# Mutating a nanobody against a Lactobacillus DUF4054 protein

Target, a DUF4054 domain-containing protein from Lactobacillus: MDDLQDMLNAVKQLSPDLTSKLSDDALNGLLTNAYQIAMADGFPKLAKNNDGETIKARDMATQYLALHLITINKAMGDGGANVTSEQVSVLKRTYADVSKLNLFQRSPWGQLYLWLYNLYGNGSITRYGLVQH

Starting nanobody: QVQLQESGGGLVQAGGSLRLSCAASAAVSDFIFVGWYRQAPGKERAAAAAAFEGGITLAADSVKGRFTISRDNAKNTVYLQMNSLKPEDTAVYYCAALYRSNPDGMYWGQGTQVTVSS

Folding the sequences together gives this model.
Amino acid sequence: MDDLQDMLNAVKQLSPDLTSKLSDDALNGLLTNAYQIAMADGFPKLAKNNDGETIKARDMATQYLALHLITINKAMGDGGANVTSEQVSVLKRTYADVSKLNLFQRSPWGQLYLWLYNLYGNGSITRYGLVQH
Amino acid sequence: QVQLQESGGGLVQAGGSLRLSCAASAAVSDFIFVGWYRQAPGKERAAAAAAFEGGITLAADSVKGRFTISRDNAKNTVYLQMNSLKPEDTAVYYCAALYRSNPDGMYWGQGTQVTVSS
């Protein structure tokens, strides 16, 4: 993670409504956990986009996953503050089961994470593997 | 409330090109994400191409190299340039966007029909 403070600022900028209800310490913990998941999902720190520009693919994925986790935990009725490593592990297991990818479709942030996963993460390998002859 | 409206669909011969437009009622410079999705008859809606903030563009493998997403901030419009069209590209095309100022959910257009004849 290049700069936790920069990521903290980025998620607050992306969704002030979701993040205003959490302390900086809670957000930092969530971002740290989401970063580990993005790393395990195969996101490189740096990638090239279609124009050859270098992007921070893992940082982008981390930000979107963190906001997704806040959103789905808020829908469970506790305001998004109680994301645990168990909830994070459930999302990772769901990702490995293609039939359960609808969980990420339950928030716009999860949908953005899924887009990046299919290009830069293990989803590109899994998608090619599913159509392999 | 953000409104998106697609245009530019129509009938085209295989190998031809179309440019779809997605006109937005809010500044396209404010969106975090804009994507083009398509739904062929009897199929699920599938992702085709997307642009993220920071100039990052992505395309599904089935359209990579043929479809290019772009935007015009002055006109509040996002474009999908579709080249080398094939009959399997026949679908209703939808734009969808996520705005920083109102990130409650994805905003969707009504769709525009693209038909590619052999």

The site is largely helical. The nanobody's CDR2 meets the target's Tyr64, Leu112, Trp115 and Leu116, while CDR3 lies against Pro108 and Trp109. Numbering runs sequentially along each chain, without an antibody scheme. Mutated residues are always the nanobody's, and their contact partners the target's.

All structures and binding changes are a model's predictions, not measurements. Each mutant is built on and compared with the incumbent, the best design so far.

## p.Leu98Asn/p.Pro103Leu

In CDR3, Leu98 packs against the target's Pro108, Trp109 and Leu112, and Pro103 against Trp109. The mutant scores far below the starting design, with no reliable pose. Polar asparagine probably suits this greasy patch poorly, though losing proline's rigidity could also matter.

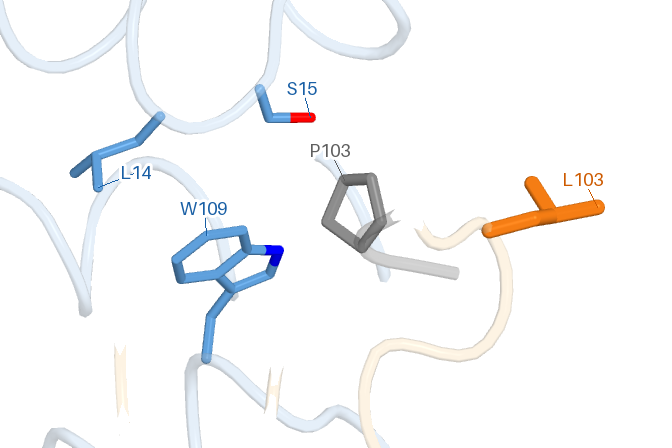
p.Pro103Leu laid onto the earlier pose near Leu14, Ser15 and Trp109, with the old side chain gray, the new one orange and target residues blue. These views use one predicted model apiece and draw its polar contacts as dashes; the discussion ignores those that don't recur across predictions.

## p.Glu53Pro/p.Thr57Ala

In CDR2, Glu53 only grazes the target's Leu14, and Thr57 its Asn50. This pair scores above the incumbent and replaces it. Pro53 packs against Leu14 and Tyr64, while Ala57 stays peripheral. The nanobody's Tyr37 trades its hydrogen bond to Trp115 for packing, and its Phe33 loses that tryptophan. A nonpolar ring plausibly suits Leu14 and Tyr64 better than a carboxylate, but neither mutation is tested alone.

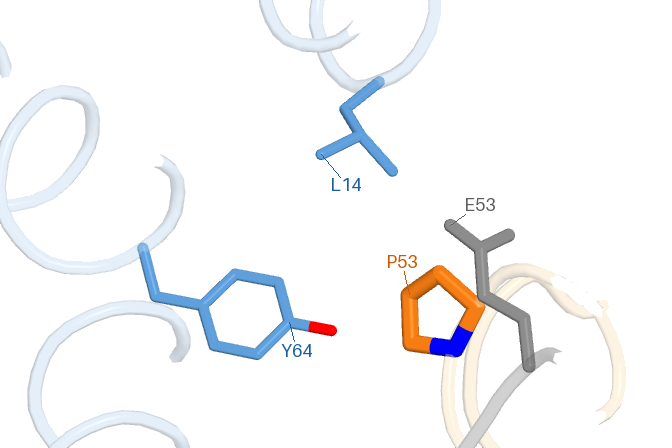
p.Glu53Pro with the target's Leu14 and Tyr64.

## p.Ile32Thr/p.Phe52Tyr

Ile32 in CDR1 rests on the target's Trp109, and Phe52 in CDR2 sits among Met60, Tyr64, Leu112, Trp115 and Leu116. The result falls far below the incumbent and cannot be placed confidently. Both mutations bring hydroxyls to hydrophobic contacts, where shedding water may go uncompensated.

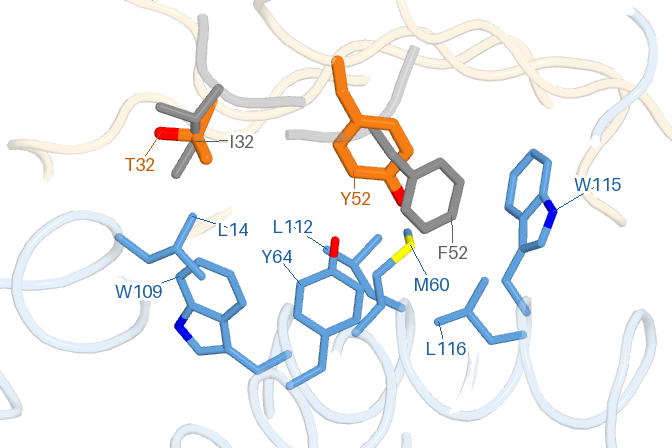
p.Phe52Tyr and p.Ile32Thr laid onto the earlier pose, with target residues including Tyr64, Trp109 and Trp115.

## p.Phe33Gln/p.Asp104Asn

Phe33 in CDR1 contacts the target's Leu112, while Asp104 in CDR3 brushes Leu18 and Pro108. With amides at both positions, the mutant scores far below the incumbent and has no dependable pose. Lost aromatic packing, lost charge or both may be responsible.

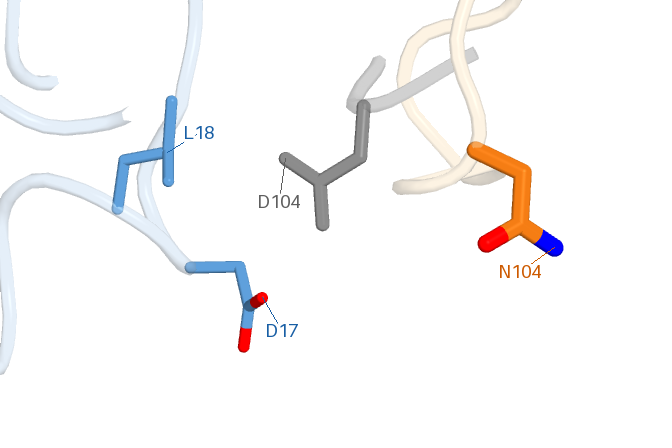
p.Asp104Asn laid onto the earlier pose beside the target's Asp17 and Leu18.

## p.Leu98Arg/p.Met106Ile

Two CDR3 residues share the target's Pro108: Met106, and Leu98, which also meets Trp109. Their replacement scores far below the incumbent, leaving the pose uncertain. Arginine brings charge to a nonpolar surface, and branched isoleucine may fit less easily than flexible methionine.

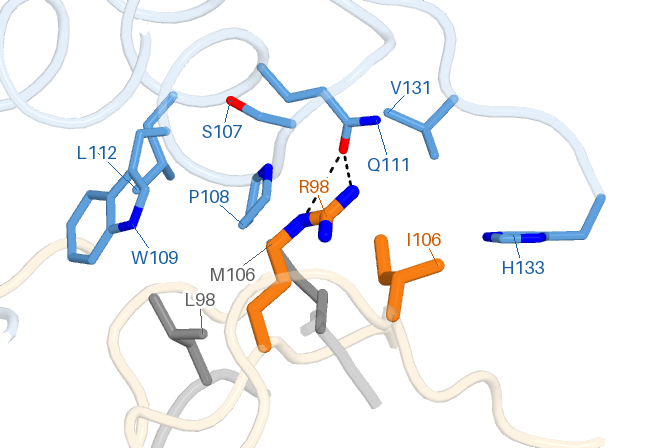
p.Leu98Arg and p.Met106Ile with target residues including Pro108, Trp109 and Gln111.

## p.Phe33Ser/p.Arg100Gly

Phe33 leans on the target's Leu112, and Arg100 in CDR3 just reaches Gln13. This mutant scores below the incumbent. The nanobody shifts: Ser33 meets Trp115, Gly100 has no lasting partner, and new contacts form with the target's Asn50, while Ile32 and Pro53 lose their packing. The new contacts apparently fail to repay the hydrophobic ones lost.

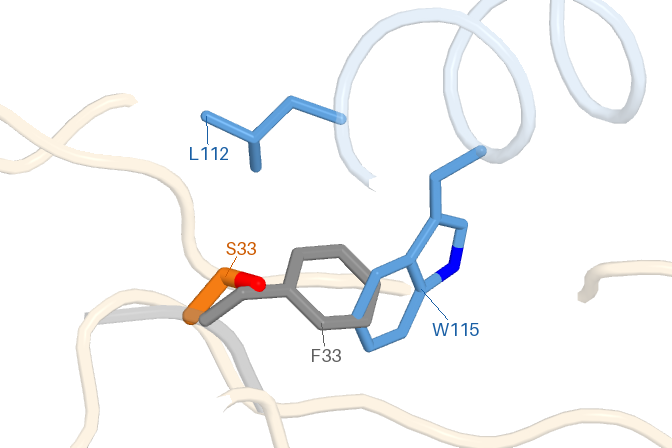
p.Phe33Ser near the target's Leu112 and Trp115, with the old binder laid onto the new pose.

## p.Phe52Pro/p.Gly105Tyr

Phe52 occupies the hydrophobic cluster around the target's Leu112 and Trp115, whereas Gly105 in CDR3 skims Pro108. The mutant lands far below the incumbent, without a credible pose. Proline would likely leave the cluster underfilled and constrain the backbone; tyrosine's share is unclear.

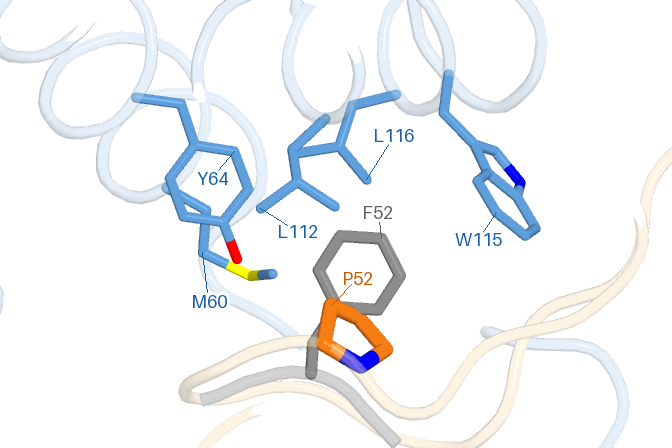
p.Phe52Pro with the target's Met60, Tyr64, Leu112, Trp115 and Leu116.

## p.Ile32Leu/p.Gly105Arg

Ile32 lies against the target's Trp109, and Gly105 at the edge of Pro108. Scoring above the incumbent, this mutant takes its place. Leu32 keeps the Trp109 contact, Arg105 remains marginal, and the nanobody's Phe33 regains Trp115. Leucine may let CDR1 settle better while staying hydrophobic, although such similar contacts explain little.

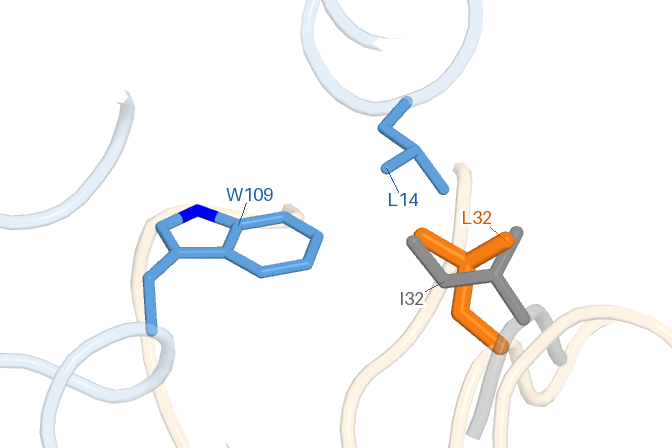
p.Ile32Leu with the target's Leu14 and Trp109.

## p.Leu58Glu/p.Pro103Val

Leu58 in CDR2 touches the target's Asn49, Leu119 and Tyr120. Pro103 now packs on Ser15 and makes a backbone hydrogen bond to Trp109. The mutant scores about level with the incumbent, which stays. Glu58 lies along Leu116, Leu119 and Tyr120, hydrogen bonding to the tyrosine. Val103 packs against Leu18 and Trp109 without the backbone bond, and the nanobody's Asp104 loses Leu18. Gains and losses may cancel.

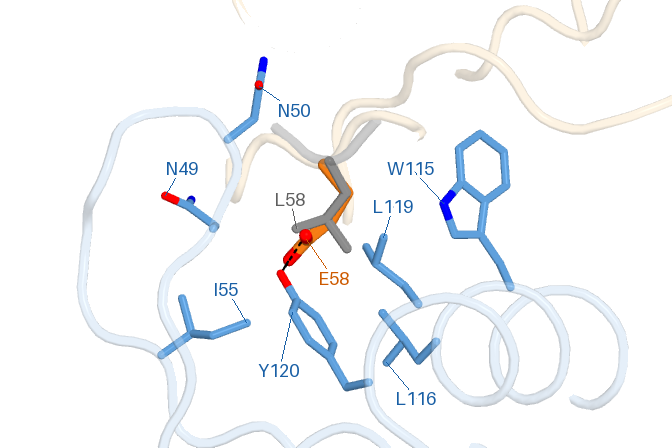
p.Leu58Glu with target residues including Leu116, Leu119 and Tyr120.

## p.Phe52Pro/p.Pro103Ala

Phe52 contacts the target's Tyr64 and Trp115 cluster, and Pro103 its Ser15 and Trp109. This combination scores far below the incumbent, and no trustworthy pose emerges. Proline at 52 has now fared badly with different partners, which points toward the missing phenyl ring without clearing alanine.

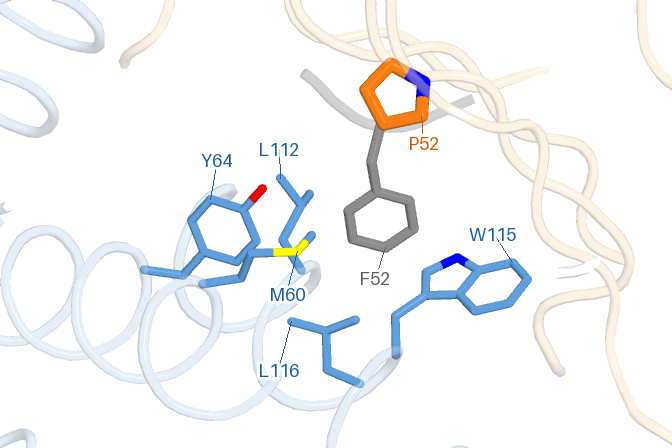
p.Phe52Pro laid onto the earlier pose among target residues including Tyr64, Leu112 and Trp115.

## p.Phe52Ile/p.Leu98Glu

Phe52 holds CDR2 against the target's Leu112 and Trp115 region, while Leu98 holds CDR3 against Pro108 and Trp109. The mutant scores far below the incumbent. The pose moves, neither new residue keeps a stable contact, and the nanobody's Pro53 leaves Leu14 and Tyr64. Isoleucine may be unable to replace a flat ring, and glutamate probably suits the nonpolar patch poorly.

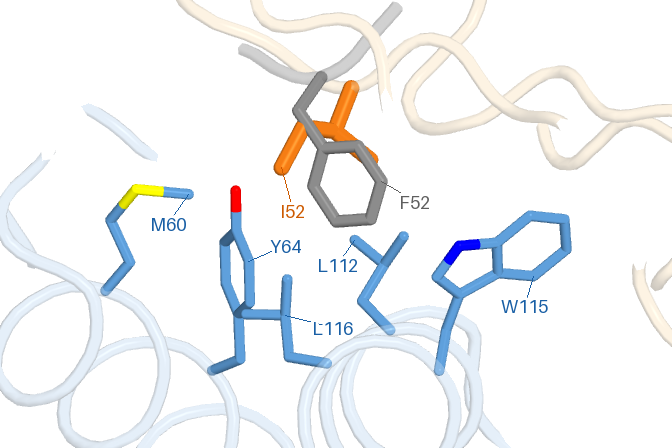
p.Phe52Ile with the target's Met60, Tyr64, Leu112, Trp115 and Leu116.

## p.Ala59Ile/p.Arg105Ser

Ala59 in CDR2 lightly touches the target's Asn50, Trp115 and Leu119, and Arg105 grazes Pro108. The pair scores far below the incumbent, with no convincing pose. Isoleucine might crowd this edge, but such faint contacts do not explain so large a drop.

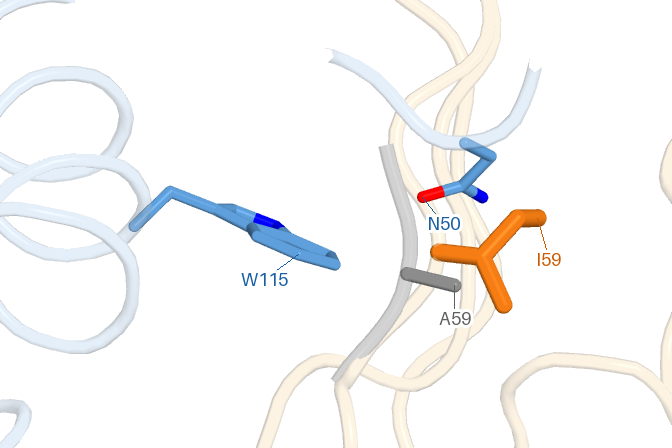
p.Ala59Ile laid onto the earlier pose near the target's Asn50 and Trp115.

## p.Phe33Tyr/p.Asp104Gly

Phe33 spans the target's Leu112 and Trp115, and Asp104 rests on Leu18. The score drops far below the incumbent's, and the placement is unreliable. Tyrosine's hydroxyl may be unwelcome in this nonpolar spot, while glycine removes a contacting side chain and could loosen CDR3.

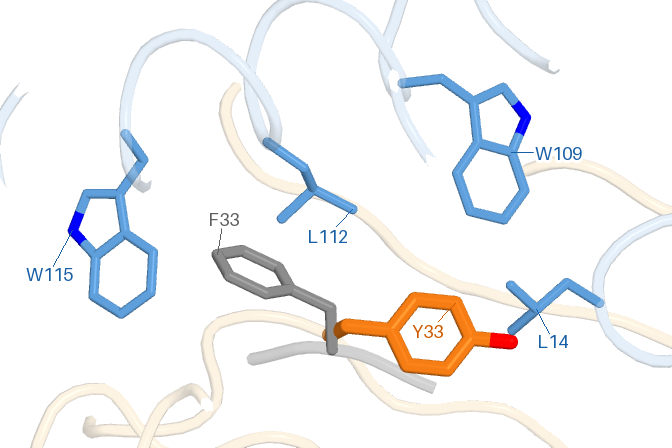
p.Phe33Tyr with the target's Leu14, Trp109, Leu112 and Trp115.

## p.Ala50Pro/p.Pro103Leu

Ala50 in CDR2 sits against the target's Trp115, and Pro103 by Ser15 and Trp109. Lacking a settled pose, the mutant scores far below the incumbent. Proline could distort the backbone leading to Phe52. Leucine at 103 also appeared in an earlier poor mutant, so it may fit less well than valine.

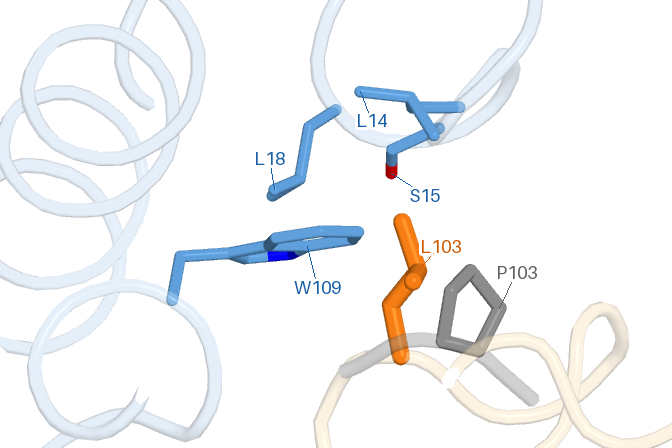
p.Pro103Leu laid onto the earlier pose with the target's Leu14, Ser15, Leu18 and Trp109.

## p.Ala59Gln/p.Asp104Glu

Ala59 makes only glancing contact around the target's Asn50, and Asp104 packs on Leu18. The mutant scores above the incumbent and succeeds it. Gln59 packs against Asn50, while Glu104 reaches Leu18, Thr71 and Lys74, forming a salt bridge with the lysine. The nanobody also gains hydrogen bonds from Ala57's backbone to Asn49 and from Asp61 to Tyr128. Glutamate's extra carbon plausibly brings its charge within reach of Lys74, though both mutations may contribute.

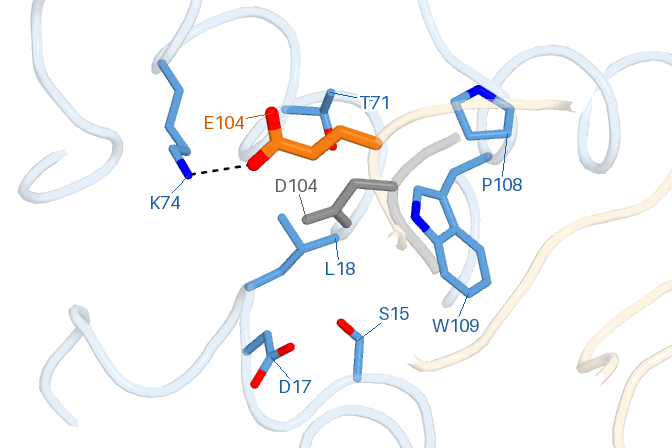
p.Asp104Glu with target residues including Leu18, Thr71 and Lys74.

## p.Ile56Met/p.Gln59Phe

In CDR2, Ile56 contacts the target's Ile55 and Met60, and Gln59 its Asn50. This mutant comes in far below the incumbent, with its pose in doubt. Phenylalanine, like isoleucine earlier, may suit the polar Asn50 edge poorly, or methionine may lose Ile56's fit.

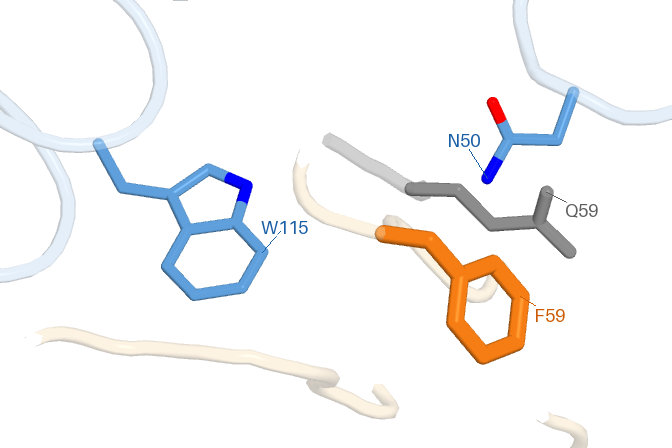
p.Gln59Phe laid onto the earlier pose near the target's Asn50 and Trp115.

## The resulting design

The best design carries p.Ile32Leu/p.Glu53Pro/p.Thr57Ala/p.Ala59Gln/p.Asp104Glu/p.Gly105Arg. It scores far above the start, with a confidently predicted interface.

Final nanobody: QVQLQESGGGLVQAGGSLRLSCAASAAVSDFLFVGWYRQAPGKERAAAAAAFPGGIALQADSVKGRFTISRDNAKNTVYLQMNSLKPEDTAVYYCAALYRSNPERMYWGQGTQVTVSS

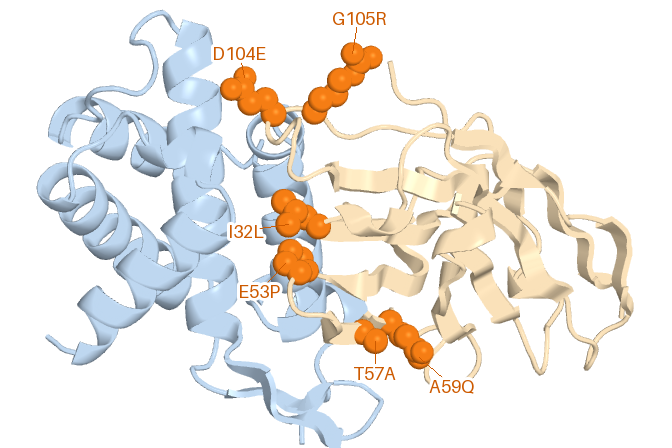
The final complex, with the target pale blue, the binder pale orange and side chains that differ from the start as orange spheres.

## What this target wants

The predictions favor keeping a hydrophobic core. The nanobody's Phe52 meets the target's Tyr64, Leu112, Trp115 and Leu116, supported by Phe33 and a small Ala50. Leu32 and Leu98 cover Trp109, Met106 lies on Pro108, Pro53 meets Leu14 and Tyr64, and Ile56 contacts Ile55 and Met60.

Around that core, they favor polar side chains with reach: Glu104 toward the target's Lys74 and Gln59 against Asn50. Glutamate at 58 and valine at 103 appear tolerated together.

They disfavor replacing either phenylalanine, even with tyrosine, putting polar or charged residues at 98, or placing large hydrophobic ones at 59. Because every mutation came paired with another, these single-position preferences remain inferences.